# Reading a minibinder interface on molybdenum cofactor guanylyltransferase

An arginine sits on a beta strand of bacterial molybdenum cofactor guanylyltransferase, offering a binder both a positive charge and a long stem to lean against. Nearby are a lysine on the same strand and a loop bearing a phenylalanine and an aspartate.

The target sequence: MSELHGLILTGGRSKRMGQDKALMRLASKTLLESTHELLQECLKSVYVSIKEDQIGEPIRSKFKLIIDDYKQSGPIAGILSAHKAHLHSAWLVVACDMPSLDKRTLTDLISQRDVSFAATAFNSPKDNLPEPLCAIYEPEILSGVLKNPNLLPSKSPRDLLLQSRVKIIEIKNPPALENTNYPRDDLSEIES

The starting design, an 83-residue minibinder: SPERFYGIRLRNPSSGHSYLISVSESEADAMEKSGSFFNSYVARIMELMKGKFADPEDAAAFKKALEEELDAVIAERKRRKAQ

Predicted starting complex, target first:
């Protein structure tokens, strides 16, 4: 069974928000710091995906890094950069813009991991499709994409899951998967 | 050009978990042309499900649902090609 690493996608620029989402604060900590702390409670190794223009940024520099040097934007490039660095590992991939993500959701995902399938993911209540940015990706699915690099610019993590064999599990706490698209200074604005 | 995929969602009655099985255009073509390939495809999916059923009745129901969904994919493909 391939070893499971954590990967936090901190993204590139967000023109919609004008801010670096990874550095938005949840009380006294950034979303990135809170997410890393949470994943570290569940996994031995946790990495942070960064773009080249984020090298040296003080918060990101605190962690183990995967440098995404693909020219194409999007989460798939970060996931594939992690795969290239650790070809035999599986990746629990999390975006850092889920301020209500909790330990029980992550431990539920890990406990239900099925290496017989290309990925294990929650069913998203929003659209009844697999949630791509809180999911476990097995190395074989990522190796397949890496062998066909011409598909990289047009492939999203959602498209990858939709073209694969995926175990889909029920989310017990649906608010855990909600994204924030707005700048926030604390968690007081997050409703249940 | 990008290959077409057909999505099948199946529920395991024993666990309540769902599974997405994506059938490529080339797989659908092979299943339409060969009952042996169809049966082998079903067997491969059932092997992924090995040990995940509470009893043989749940396994049989899942297999039947899988076969019905694959037949529906083939039928959808035939309609599309006739246009």
């Amino acid at each position: 069974m391939s070893e499971l690493h954590g990967l936090i996608l901190t993204g590139g620029r967000s023109k919609r928000m004008g801010q670096d989402k990874a550095l938005m604060r949840l009380a006294s900590k950034t979303l990135l710091e809170s997410t890393h702390e949470l994943l570290q409670e569940c996994l031995k190794s946790v990495y942070v995906s960064i773009k080249e223009d984020q090298i040296g940024e003080p918060i990101r520099s605190k962690f183990k890094l995967i440098i995404d040097d693909y020219k194409q934007s999007g989460p798939i490039a970060g996931i594939l950069s992690a795969h290239k660095a650790h070809l035999h590992s599986a990746w629990l991939v999390v975006a850092c813009d889920m301020p209500s993500l909790d330990k029980r959701t992550l431990t539920d995902l890990i406990s239900q991991r099925d290496v017989s399938f290309a990925a294990t993911a929650f069913n998203s209540p929003k659209d009844n499709l697999p949630e791509p940015l809180c999911a476990i990706y097995e190395p074989e699915i990522l190796s397949g994409v890496l062998k066909n690099p011409n598909l990289l610019p047009s492939k999203s993590p959602r498209d990858l899951l939709l073209q694969s064999r995926v175990k889909i599990i029920e989310i017990k706490n649906p608010p855990a998967l909600e994204n924030t698209n707005y700048p926030r200074d604390d968690l007081s604005e997050i409703e249940s | 050009s990008p290959e077409r995929f057909y999505g099948i969602r199946l529920r395991n009655p024993s666990s309540g978990h769902s599974y997405l099985i994506s059938v490529s255009e080339s797989e659908a073509d092979a299943m339409e042309k060969s009952g042996s390939f169809f049966n082998s495809y079903v067997a491969r999916i059932m092997e992924l499900m090995k040990g995940k059923f509470a009893d043989p009745e749940d396994a049989a129901a899942f297999k039947k649902a899988l076969e019905e969904e694959l037949d529906a994919v083939i039928a959808e493909r035939k309609r599309r090609k006739a246009q």

The binder's second strand pairs with the target strand carrying Arg165 and Lys167, while its second helix reaches toward the target's Phe117. Every structure here is computed, and each mutation's effect is inferred from a prediction rather than measured. Each candidate is built from the running best and compared with it.

## 1. Aspartate in place of His17

The Asp17 variant is predicted to bind much more strongly. On the binder's second strand, histidine hydrogen-bonds to the target's Gln112 and rests against Lys167. Aspartate gives up that hydrogen bond but adds a salt bridge to the lysine, the likely source of the gain. The binder's Ser22 also picks up a backbone hydrogen bond with the target's Ser164. This candidate becomes the running best.

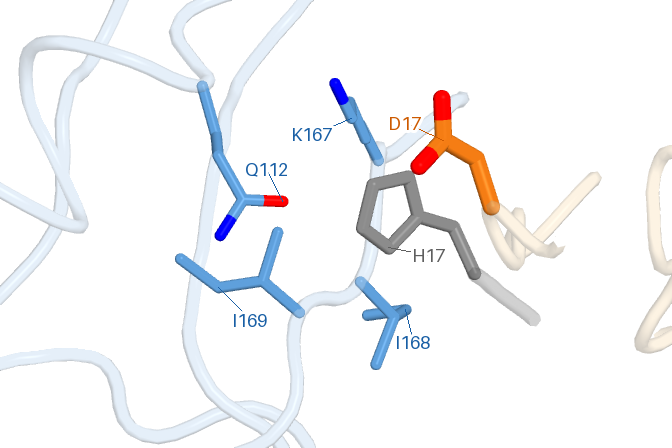
Aspartate (orange) in place of His17 (gray), with the target's Gln112, Lys167, Ile168 and Ile169 in blue. Only one of the repeated predictions is pictured each time, with dashes for its possible hydrogen bonds; only those that persist from model to model count as bonds in the text.

## 2. Serine in place of Ile21

The expected effect on affinity is strongly detrimental. Isoleucine, also on the second strand, lies against the target's Arg165, whereas the serine variant cannot be placed reliably on the target. A small polar group probably makes a poor cushion for the arginine's stem.

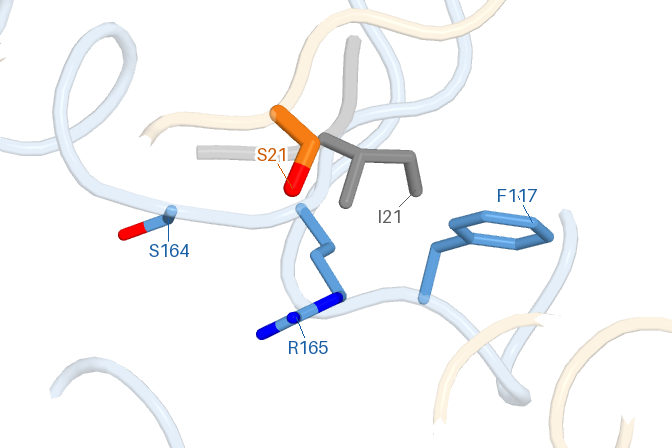
Serine in place of Ile21, with the target's Phe117, Ser164 and Arg165.

## 3. Isoleucine in place of Lys52

The prediction is that this mutation greatly weakens binding. Lysine reaches from a binder loop to form a salt bridge with the target's Asp114. Isoleucine has no charge to offer, which may be why no dependable binding arrangement emerges.

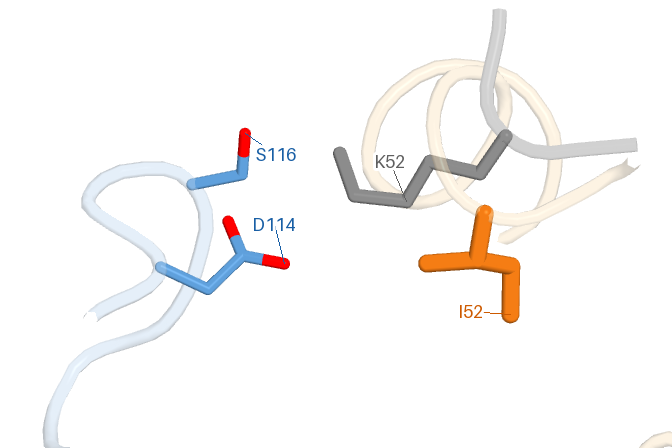
Isoleucine in place of Lys52, laid onto the earlier design's pose, with the target's Asp114 and Ser116.

## 4. Leucine in place of Phe5

Leucine appears highly detrimental to modelled binding. Either residue touches the target's Gln163 from the binder's first strand, but with leucine, the binder's Ser22 loses its hydrogen bonds to the target's Leu162 and Ser164. The aromatic ring may help seat that end of the interface.

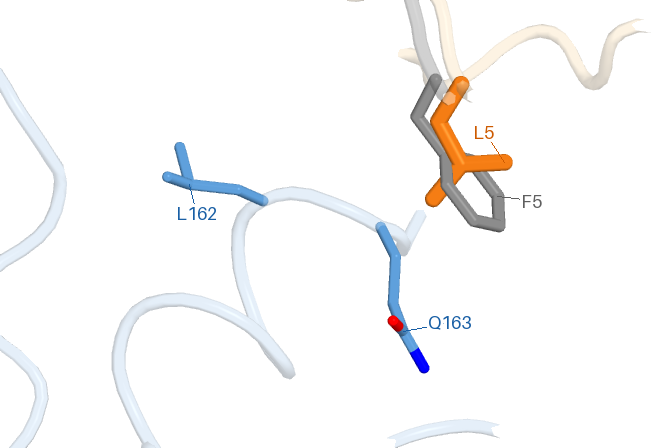
Leucine in place of Phe5, with the target's Leu162 and Gln163.

## 5. Serine in place of Leu48

The computed effect on binding is sharply negative. From the binder's second helix, leucine nestles against the target's Phe117. Serine only grazes Ser116 and Arg165, and the binder's Ser22 loses its backbone pairing. Uncovering the hydrophobic ring is the likely cost.

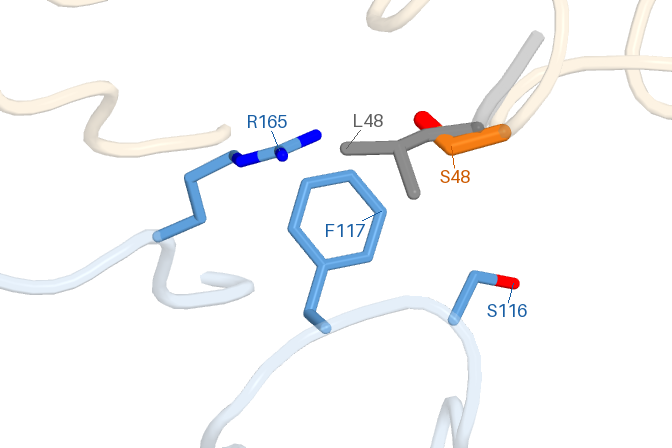
Serine in place of Leu48, with the target's Ser116, Phe117 and Arg165.

## 6. Valine in place of Leu20

The Val20 variant is expected to bind far less strongly. On the binder's second strand, leucine contacts the target's Leu162, Val166 and Ile168. Valine keeps the backbone hydrogen bond to Val166 but packs only against Ile168. The binder's Ser18 gains contact with that isoleucine, while Ser22 loses some of its hold on the target's Ser164. Valine seems too short to span this patch.

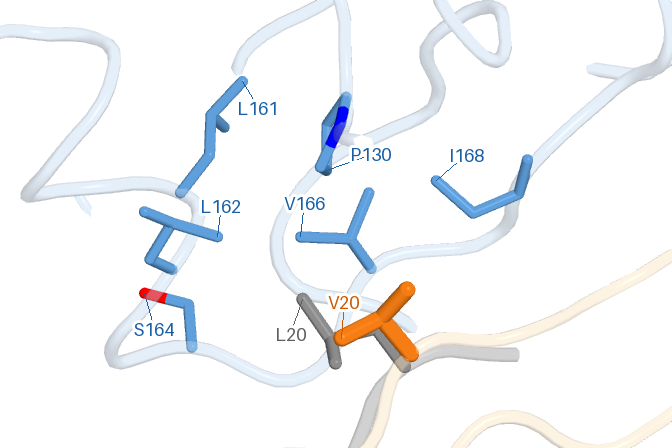
Valine in place of Leu20, with target residues including Leu162, Val166 and Ile168.

## 7. Phenylalanine in place of Ser18

For affinity, the predicted effect is detrimental. This second-strand position keeps its backbone hydrogen bond with the target's Ile168, and the ring adds contacts with Ile168 and Glu170, while the binder's Leu20 stops packing against the target's Val166. The contacts do not clearly explain the decline, though a greasy ring may be a poor neighbour for glutamate.

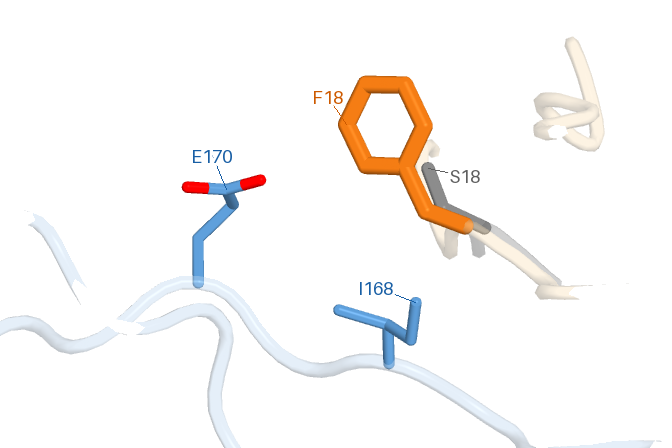
Phenylalanine in place of Ser18, with the target's Ile168 and Glu170.

## 8. Glutamine in place of Ser22

The modelling suggests that glutamine weakens binding considerably. From the binder's second strand, serine hydrogen-bonds to the target backbone at Leu162 and Ser164. Glutamine keeps only the bond to Leu162, and the binder's Phe5, Leu20 and Ile45 all lose packing. The longer side chain may push the surfaces apart.

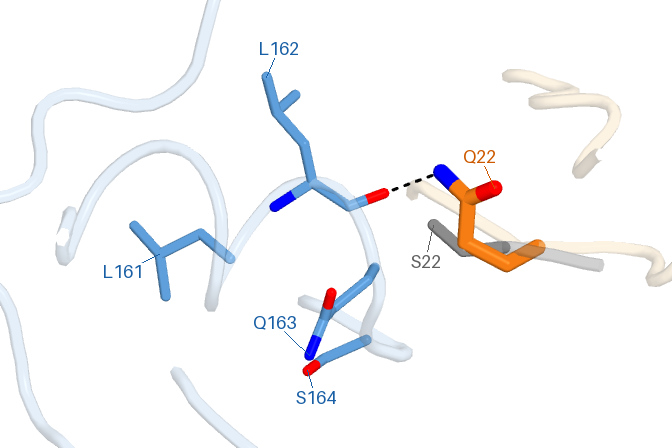
Glutamine in place of Ser22, with the target's Leu161 through Ser164.

## 9. Arginine in place of Ser18

Arginine appears beneficial to predicted binding. Like serine, it meets the target only through a strand-to-strand backbone hydrogen bond with Ile168. The binder's Leu20 meanwhile trades packing against the target's Leu162 and Val166 for Pro130. These contacts offer no clear reason for the gain. Arg18 joins Asp17 in the running best.

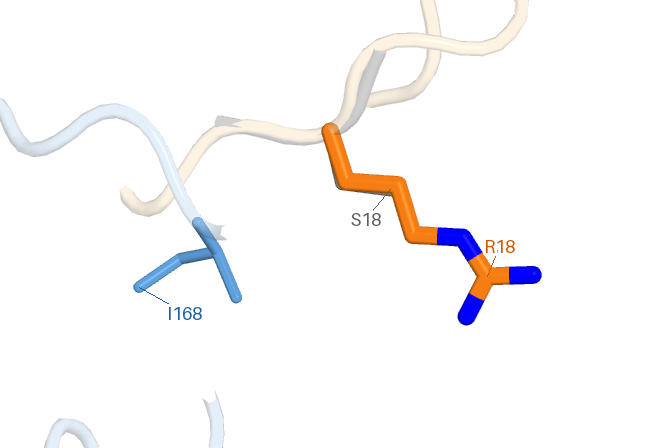
Arginine in place of Ser18, with the target's Ile168.

## 10. Leucine in place of Asp17

The modelled effect on binding is strongly negative. Leucine cannot form aspartate's salt bridge to the target's Lys167, and the binder's placement becomes uncertain. The two side chains have similar shapes, so charge is probably what counts at this strand position.

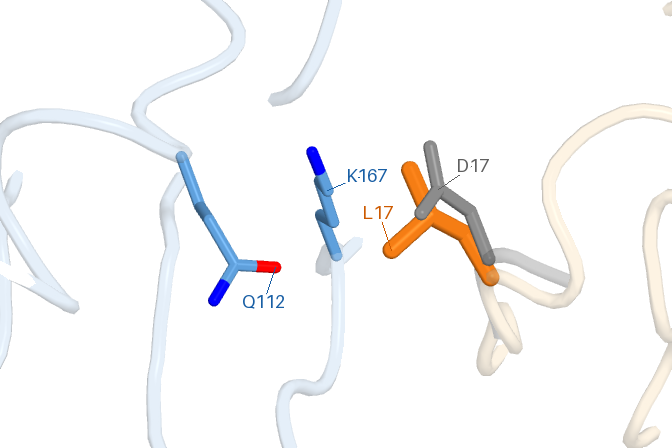
Leucine in place of Asp17, laid onto the earlier design's pose, with the target's Gln112 and Lys167.

## 11. Tryptophan in place of Ser22

The Trp22 variant is predicted to bind much less strongly. Its rings touch the target's Leu129, Leu162 and Gln163, and the binder's Arg9 gains packing against the target's Asn128, but serine's hydrogen bonds are gone. Extra surface apparently cannot replace that close polar fit.

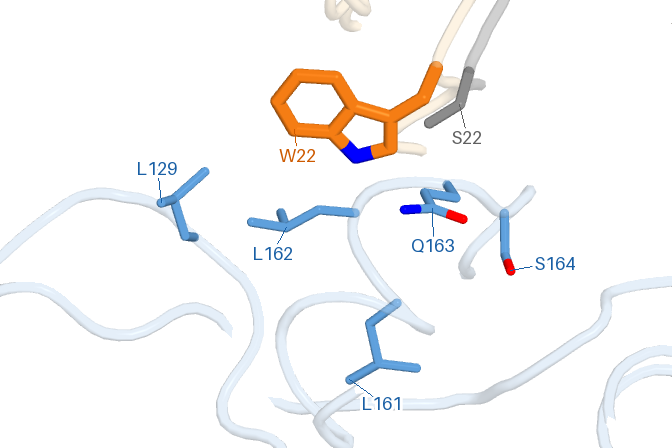
Tryptophan in place of Ser22, with the target's Leu129 and Leu161 through Ser164.

## 12. Glutamate in place of Arg44

The expected effect on affinity is beneficial. Arg44, on the binder's second helix, holds a positive charge close to the target's Arg165. Glutamate forms a salt bridge there instead, presumably turning repulsion into attraction. The running best now carries Glu44 too.

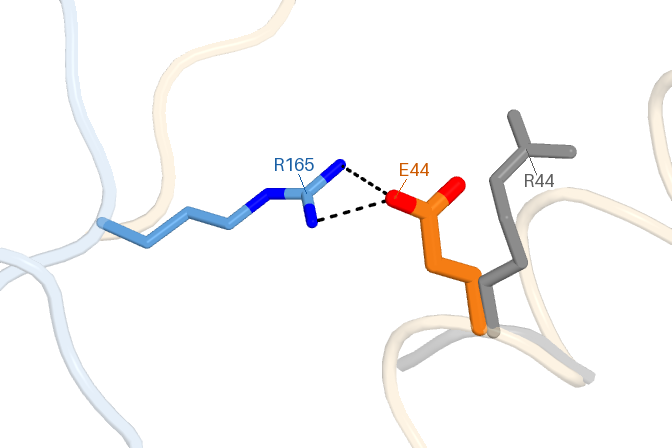
Glutamate in place of Arg44, with the target's Arg165.

## 13. Phenylalanine in place of Tyr19

The prediction is that phenylalanine weakens binding. Both rings reach from the second strand to the target's Phe117 and Lys167, but without the hydroxyl the binder shifts. Its Arg9 loses a hydrogen bond to the target's Asn128, and its Asp17 loses packing against Lys167. New contacts, including a salt bridge from the binder's Glu27 to the target's Arg165, seem not to compensate. The hydroxyl's own role is unclear.

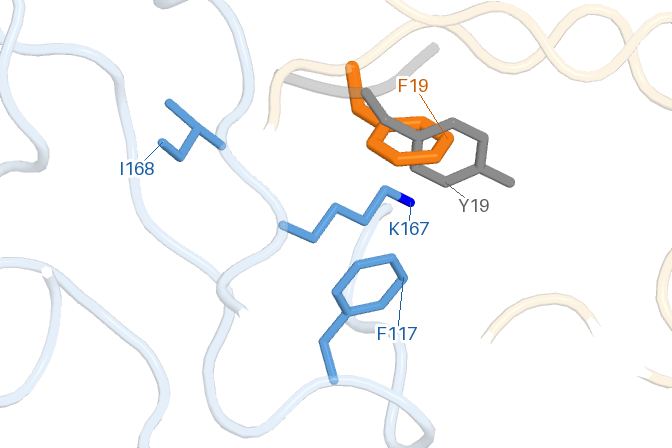
Phenylalanine in place of Tyr19, with the old binder laid onto the new pose beside the target's Phe117, Lys167 and Ile168.

## 14. Leucine in place of Ser22

Leucine appears very detrimental to computed binding. With serine's hydrogen-bonding hydroxyl gone, no trustworthy complex is predicted. As with glutamine and tryptophan, the side chain is probably too large to sit so near the target backbone.

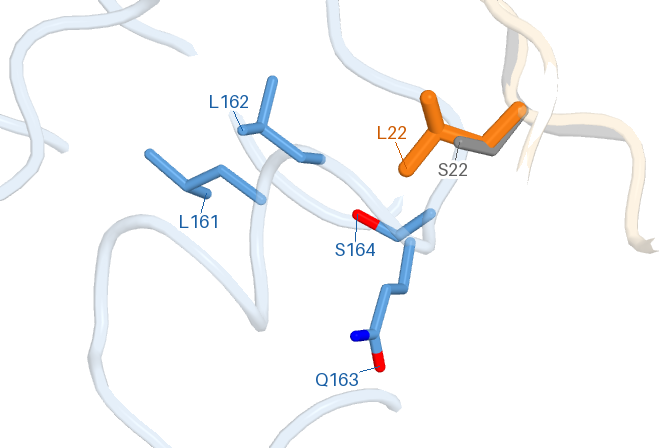
Leucine in place of Ser22, laid onto the earlier design's pose, with the target's Leu161 through Ser164.

## 15. Arginine in place of Lys52

The predicted effect on binding is about neutral. From the binder's loop, either residue forms a salt bridge with the target's Asp114 and a hydrogen bond with Ser116, suggesting that positive charge is what matters. The binder's Met49 loses contact with the target's Phe117 at little apparent cost. The running best keeps lysine.

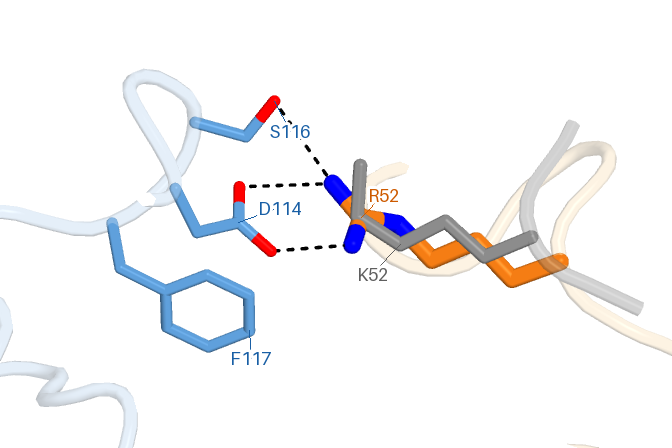
Arginine in place of Lys52, with the target's Asp114, Ser116 and Phe117.

## What this target wants

The overall best is candidate 12, which carries Asp17, Arg18 and Glu44. Its interface is confidently modelled, and it is predicted to bind far better than the start.

Its sequence: SPERFYGIRLRNPSSGDRYLISVSESEADAMEKSGSFFNSYVAEIMELMKGKFADPEDAAAFKKALEEELDAVIAERKRRKAQ

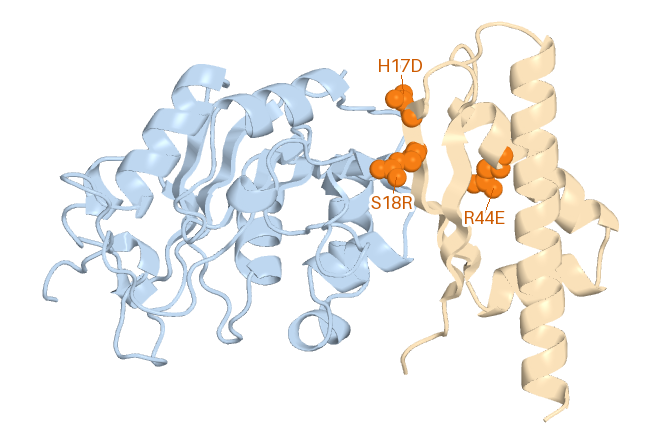
The final complex, with the target in pale blue, the binder in pale orange and the side chains that differ from the start as orange spheres.

The predictions favor a binder strand that pairs with the target backbone from Ser164 to Ile168, surrounded by complementary charges. That means acidic residues at binder positions 17 and 44, facing the target's Lys167 and Arg165, and lysine or arginine at 52, facing Asp114. They also favor substantial hydrophobic side chains: the binder's Leu20 across the patch around the target's Ile168, Ile21 against Arg165, and Leu48 against Phe117. The binder's Phe5, Arg18 and Tyr19 are preferred over the alternatives tried, for less obvious reasons.

The predictions disfavor shrinking those hydrophobic residues, swapping salt bridges for greasy side chains, or placing a positive charge at 44. They also discourage phenylalanine at 18 and added bulk at 22, where a small, hydrogen-bonding serine fares better than every replacement tried.